Student: What is the target, and where does the binder sit?

Tutor: It is a GYD domain-containing protein from a Rhodospirillaceae bacterium. The site comprises its N-terminal strand, neighbouring strands and a helical surface alongside. All structures and outcomes here are computed, and none is measured.

Student: The target sequence is: MSISMNWLEFGDIATLDECLDEAEHALNRMGLSLLSRTASAAWAEAPNVDELYTVYCLADSQILVVVGAGPDLDNVDATVVSILDSFGGGTSGKN

The starting binder is: NRRRRKLRIRIDKNDDGDTYTIDIEQYDENGNLVRKKIDTVTVEDGTSVKVTYIVRSGDLIIIVIIILKKKKGTIFITLIIHIIRN

Predicted structure:
Amino acid sequence: MSISMNWLEFGDIATLDECLDEAEHALNRMGLSLLSRTASAAWAEAPNVDELYTVYCLADSQILVVVGAGPDLDNVDATVVSILDSFGGGTSGKN
Amino acid sequence: NRRRRKLRIRIDKNDDGDTYTIDIEQYDENGNLVRKKIDTVTVEDGTSVKVTYIVRSGDLIIIVIIILKKKKGTIFITLIIHIIRN
């Protein structure tokens, strides 16, 4: 079992609800199947594989955390990075 | 340029069937490996083991708690992550 956790430390953070909405959109854009939304996290799985992903929105700490778990560390890590890249109009200029 | 940091964790069952290797790697914002820790834990059927790692990244303290519980030959892995800005 392999886990990748990436986090982003920054100044500008949306409200908790806005962060969670964008997290769900990022997970959807990756083609992941949404499972649930808790008070501070959005959860999804990859279809047909044993992969689980979560995006934590820690607004009071100004931290966005993406965690992935699955059998192949390189695949999980690449997916976690892509979720972060899909999030919030990063350096790609995507929004 | 947004500052991204990474923690990678592998939890592998060893060939003896009762021990697990936990490999934790910390990467800086440039993708460089800055810390690696490997532990081996024994988890017998009907028991649980808790392992705690404290990871420092800038002014953050990241506490990773891994609980391995074995019941009727099945391993249950719980990961708890606390992030504290200090």

How do they meet?

Tutor: The binder's first strand pairs with the target's backbone at Met1, Ile3, Met5 and Trp7. Each candidate makes substitutions in the best design so far and is compared with it.

Student: What about isoleucine 9 to tyrosine? The isoleucine pairs with and rests against target Ile3.

Tutor: That ranks worse. Tyrosine keeps both interactions, though binder Lys6 leaves target Asn6. The larger ring may fit less comfortably, but the contacts show no clear cause.

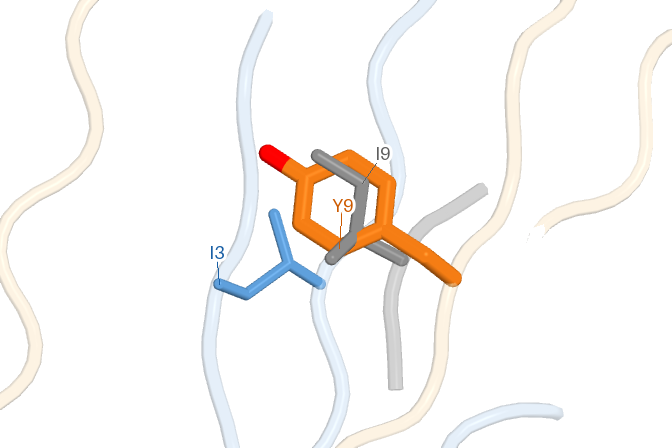
Isoleucine 9 to tyrosine beside target Ile3, with the old side chain gray, the new one orange and target residues blue. These views use one predicted model apiece and draw its polar contacts as dashes; the discussion ignores those that don't recur across predictions.

Student: Take arginine 5 to glycine, lysine 6 to tyrosine and aspartate 18 to asparagine. Arg5 meets target Trp7 and Glu9, Lys6 meets target Asn6 and Asp77, and Asp18 has no stable partner.

Tutor: This candidate ranks better, and all three carry forward. Gly5 keeps the backbone bond to Trp7, Tyr6 lies against Asn6, and Asn18 stays uninvolved. Both old salt bridges go, as does binder Arg4's to target Asp85, but binder Arg3 now engages Asn6 and Asp77. That rearrangement may help, though the credit is unassigned.

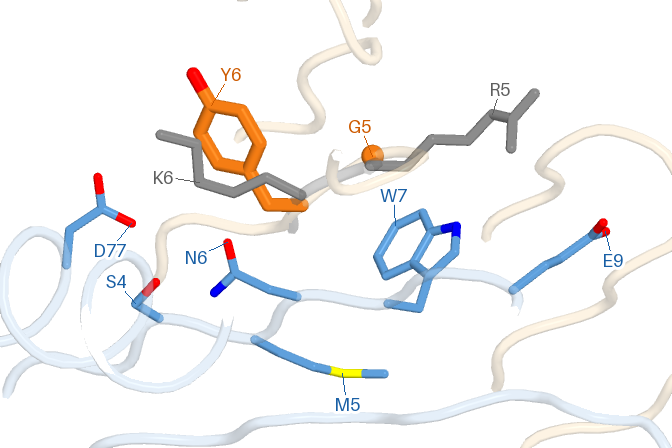
Arginine 5 to glycine and lysine 6 to tyrosine, with target Asn6, Trp7, Glu9 and Asp77.

Student: And isoleucine 22 to valine, in the second strand, with no lasting target contact?

Tutor: It ranks better and is kept. Valine makes no such contact either, so the effect is presumably indirect. Binder Val55 now reaches target Trp7 as binder Ser57 leaves it, binder Val64 reaches target Met5, and binder Asp59 no longer sits near the like-charged target Glu9.

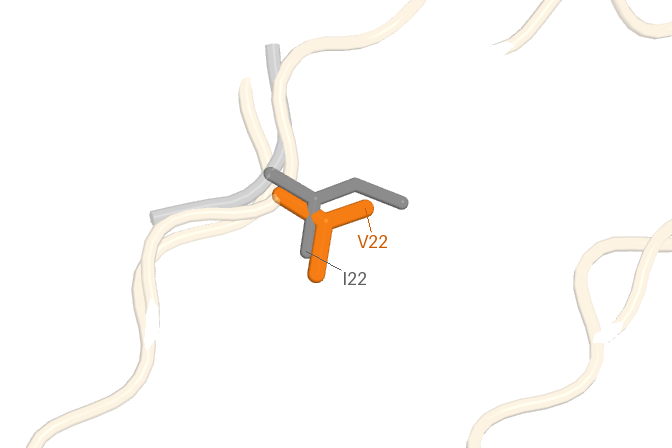
Isoleucine 22 to valine, with no target residue close enough to draw.

Student: Leucine 7 to histidine? The leucine nestles against target Met5 and Trp7.

Tutor: The result ranks worse. Histidine keeps Met5 and hydrogen-bonds to Trp7 but no longer packs against it, and binder Arg3 loses target Asn6. Leucine's flexible, nonpolar shape probably suits this spot.

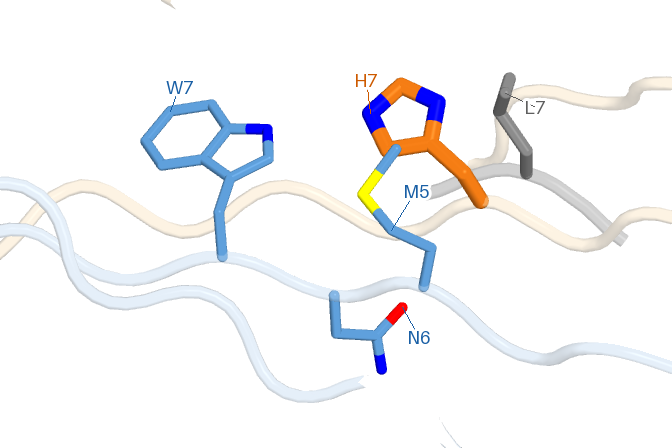
Leucine 7 to histidine, with target Met5, Asn6 and Trp7.

Student: Consider asparagine 1 to lysine, leucine 7 to proline and arginine 8 to glutamate. Asn1 touches target Leu8, Leu7 pairs with target Met5, and Arg8 meets target Leu73, Asp74 and Asp77.

Tutor: Together they rank far worse, and the binder shifts. Lys1 only grazes the target, Pro7 loses Met5, and Glu8 turns to target Asn6. Proline lacks the amide hydrogen for strand pairing, and glutamate should repel the aspartates, so either could contribute.

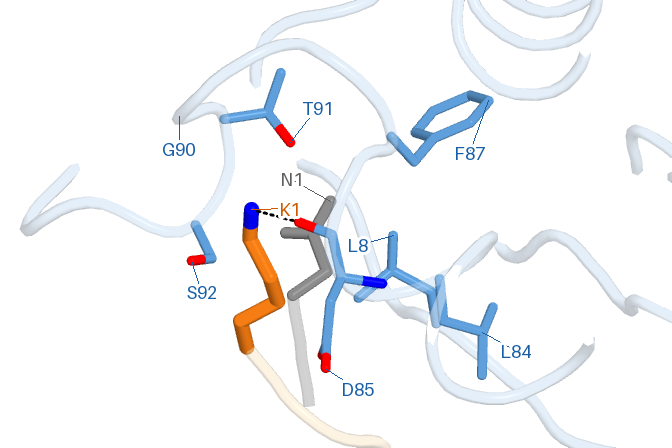
Asparagine 1 to lysine, with target Leu8, Asp85 and Ser92.

Student: What of isoleucine 9 to methionine, arginine 10 to phenylalanine and leucine 60 to tryptophan? The originals touch target Ile3, Leu73 and Ile63, respectively.

Tutor: This set ranks far worse. Met9 and Trp60 keep their partners, while Phe10 trades Leu73 for target Ser2. Binder Arg85 loses target Glu9, Ser61 and Ile63, perhaps crowded by the tryptophan, though no substitution is isolated.

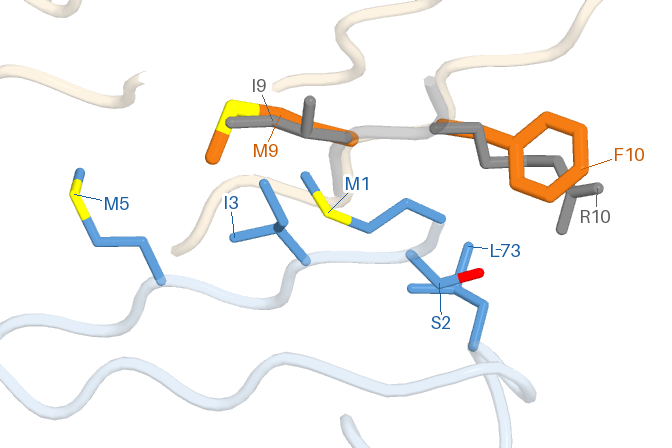
Isoleucine 9 to methionine and arginine 10 to phenylalanine, with target Ser2, Ile3 and Leu73.

Student: How does isoleucine 81 to phenylalanine fare? The isoleucine, in the sixth strand, touches target Met5.

Tutor: It ranks better, becoming the best design so far. The ring keeps Met5 and adds target Tyr56 and Val65, while binder Ile83 gains target Ile63. Phenylalanine seems to fill a hydrophobic patch that isoleucine only partly covers.

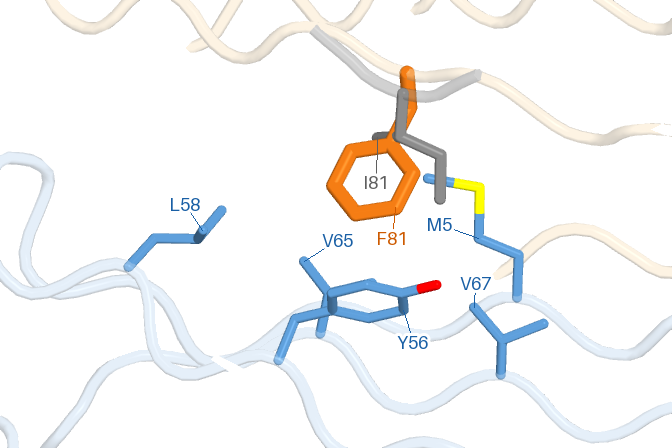
Isoleucine 81 to phenylalanine, with target Met5, Tyr56 and Val65.

Student: And glycine 5 to arginine? The glycine offers only a backbone bond to target Trp7.

Tutor: The reversal ranks far worse. Arginine adds packing on Trp7 without recovering its salt bridge to target Glu9, and binder Arg3 loses target Asn6. Glycine thus matters in this background, possibly by letting the preceding residues settle.

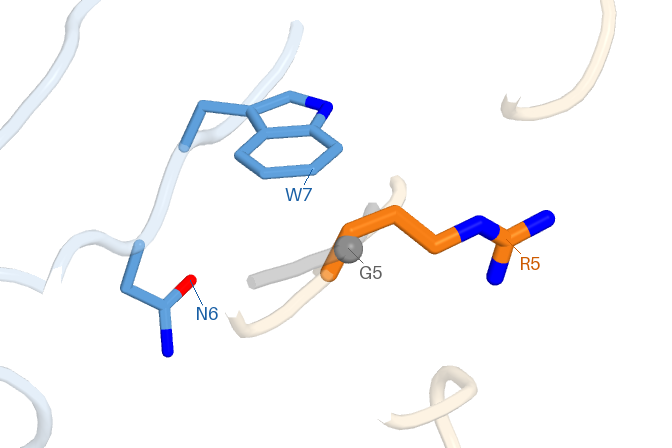
Glycine 5 to arginine, with target Asn6 and Trp7.

Student: Arginine 4 to leucine? The arginine now pairs with target Trp7 and forms a salt bridge with target Glu9.

Tutor: Leucine ranks far worse. It touches target Trp7, Leu8 and Glu9 but cannot pair charges. Binder Arg2 takes up Glu9, while binder Arg3 loses target Asn6 and Asp77, suggesting that Arg4 holds this end in position.

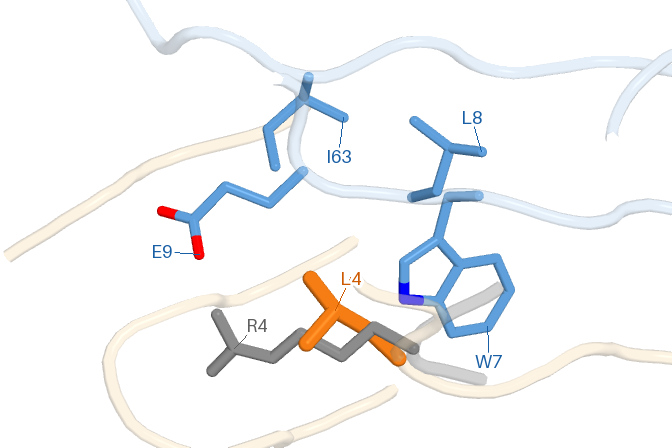
Arginine 4 to leucine, with target Trp7, Leu8 and Glu9.

Student: What about arginine 8 to lysine? The arginine lies on target Leu73 and bridges to target Asp74 and Asp77.

Tutor: The two rank about level, so arginine stays. Lysine touches Leu73 and Asp77 without either salt bridge. A long, positive side chain near the acids may be enough.

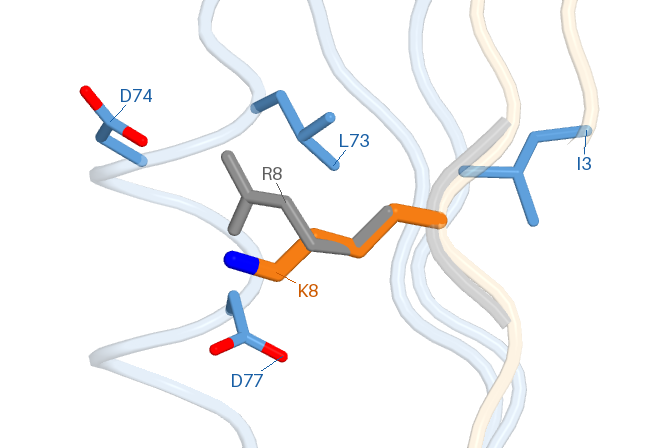
Arginine 8 to lysine, with target Leu73, Asp74 and Asp77.

Student: Isoleucine 62 to threonine, where the isoleucine leans on target Trp7?

Tutor: That candidate ranks far worse. Threonine still reaches Trp7, but binder Gly5 loses its backbone bond there and binder Arg3 loses target Asp77. A smaller, polar neighbour probably supports the tryptophan less well.

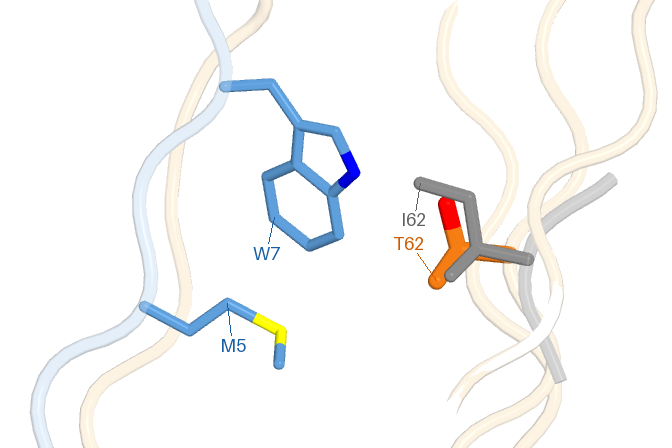
Isoleucine 62 to threonine, with target Met5 and Trp7.

Student: Take arginine 2 to valine, arginine 3 to histidine and isoleucine 83 to serine. Arg2 brushes target Leu8, Arg3 meets target Asn6, Asp77 and Leu84, and Ile83 covers target Leu58 and Ile63.

Tutor: The combination ranks far worse. Val2 pairs with target Glu9, His3 keeps Asn6 but loses the salt bridge, and Ser83 swaps hydrophobic packing for a hydrogen bond to target Ser61. Binder Arg4 and Gly5 also stop pairing with target Trp7. Any of these losses might matter.

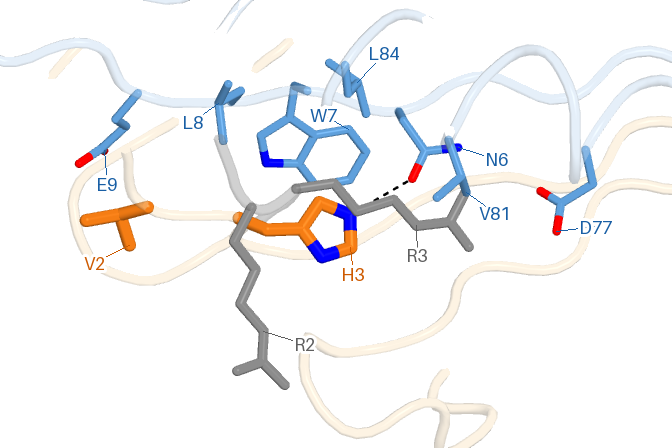
Arginine 2 to valine and arginine 3 to histidine, with target Asn6, Leu8, Glu9 and Asp77.

Student: And leucine 79 to serine, phenylalanine 81 to leucine and arginine 85 to glutamine? Leu79 touches target Val67, Phe81 covers target Met5, Tyr56 and Val65, and Arg85 meets target Glu9, Ser61 and Ile63.

Tutor: They rank far worse. Ser79 loses contact, Leu81 keeps only Met5, and Gln85 only Ser61. The strand sheds hydrophobic cover and a salt bridge at once, which plausibly explains the fall.

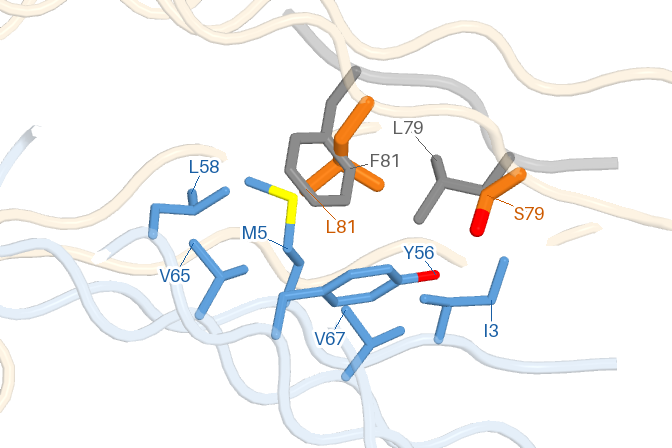
Leucine 79 to serine and phenylalanine 81 to leucine, with target Met5, Tyr56, Val65 and Val67.

Student: What of arginine 4 to alanine, arginine 10 to glutamine and valine 55 to histidine? Arg4 meets target Trp7 and Glu9, Arg10 touches target Leu73, and Val55 touches Trp7.

Tutor: Here the design ranks far worse. Gln10 keeps Leu73, His55 leaves Trp7, and Ala4 keeps Trp7 but loses Glu9. The missing charge echoes leucine at position 4, though the other substitutions may share responsibility.

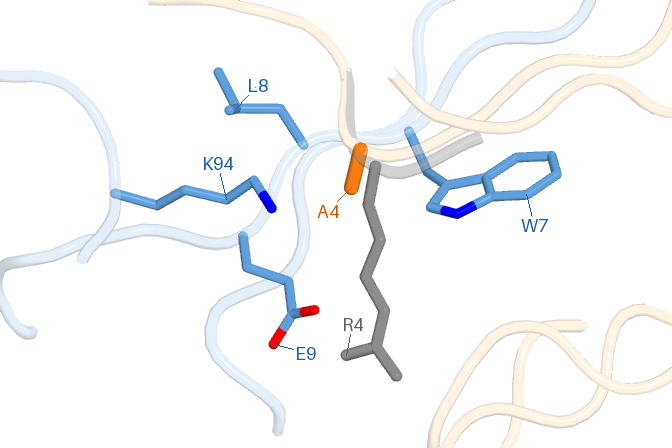
Arginine 4 to alanine, with target Trp7, Leu8 and Glu9.

Student: Arginine 85 to proline? The arginine bridges to target Glu9, hydrogen-bonds to target Ser61's backbone and lies on target Ile63.

Tutor: Proline ranks far worse. All those contacts vanish, and binder Leu79 and Ile83 lose target Val67 and Ile63. The arginine appears to anchor the strand's end, which proline may also distort.

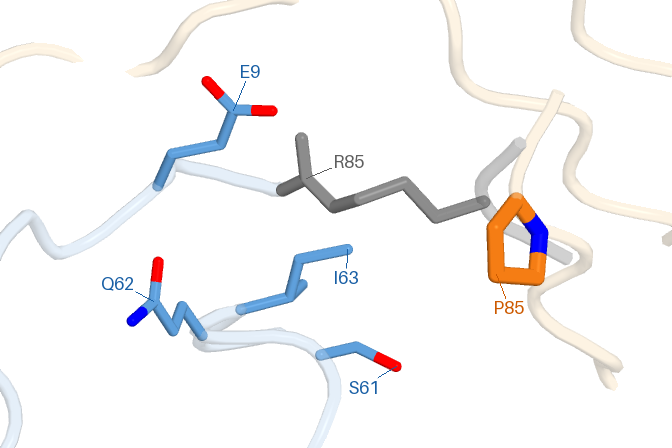
Arginine 85 to proline, with target Glu9, Ser61 and Ile63.

Student: Consider isoleucine 9 to valine, leucine 60 to serine and isoleucine 83 to phenylalanine. Ile9 touches target Ile3, Leu60 target Ile63, and Ile83 both Ile63 and target Leu58.

Tutor: This trio ranks far worse. Phe83 adds target Val65, but Val9 retains only backbone pairing, Ser60 loses contact, and binder Arg3 loses target Asp77. The losses seemingly outweigh the gain, so phenylalanine alone cannot be judged.

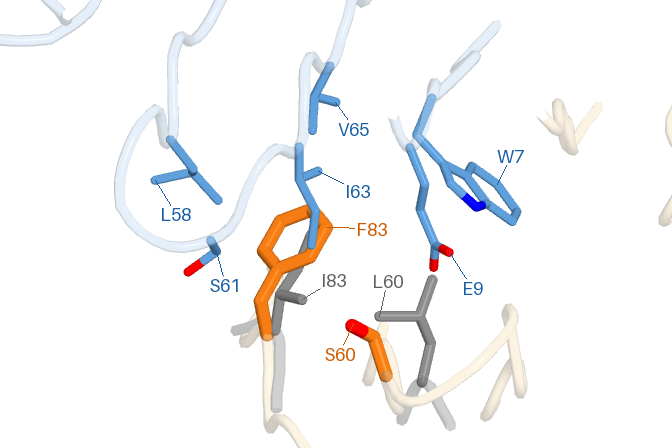
Leucine 60 to serine and isoleucine 83 to phenylalanine, with target Leu58, Ile63 and Val65.

Student: And leucine 7 to phenylalanine, between target Met5 and Trp7?

Tutor: It ranks far worse. The ring keeps Met5 but loses Trp7, and binder Arg3 leaves target Asn6. Given the histidine result too, leucine's shape probably matters beyond its hydrophobicity.

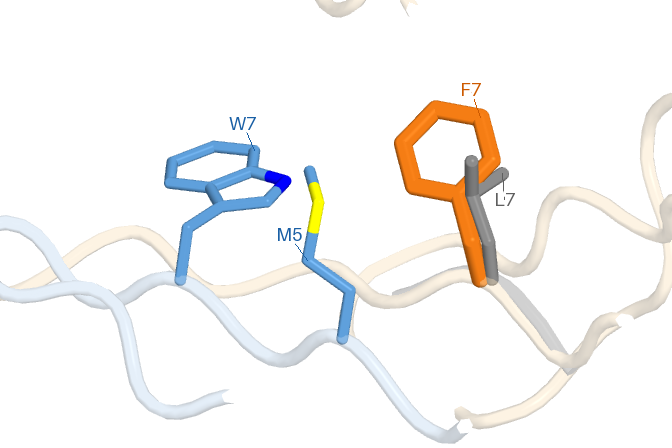
Leucine 7 to phenylalanine, with target Met5 and Trp7.

Student: Which design is best overall?

Tutor: The one carrying Gly5, Tyr6, Asn18, Val22 and Phe81. It ranks far better than the start, with a confidently predicted interface.

Its sequence is: NRRRGYLRIRIDKNDDGNTYTVDIEQYDENGNLVRKKIDTVTVEDGTSVKVTYIVRSGDLIIIVIIILKKKKGTIFITLIFHIIRN

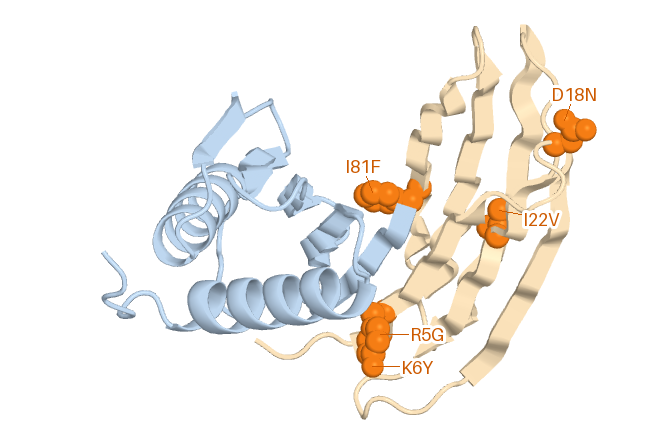
The final complex, with the target pale blue, the binder pale orange and side chains that differ from the start as orange spheres.

Student: What does this target want from a binder?

Tutor: The predictions favor a strand paired with the target from Met1 to Trp7, with glycine at binder position 5, leucine at 7 and isoleucine at 9. They favor hydrophobic cover too: binder Ile62 against target Trp7, and binder Phe81 across target Met5, Tyr56 and Val65. Positive side chains suit the acidic edges, with arginines 4 and 85 at target Glu9, and arginine or lysine 8 near target Asp74 and Asp77. Evidence for binder Arg3, Val55, Leu60, Leu79 and Ile83 is weaker, since they change only in groups.

The predictions argue against rings at binder positions 7 and 9, a small polar residue at 62, proline in the contacting strands, and removing the charges facing target Glu9.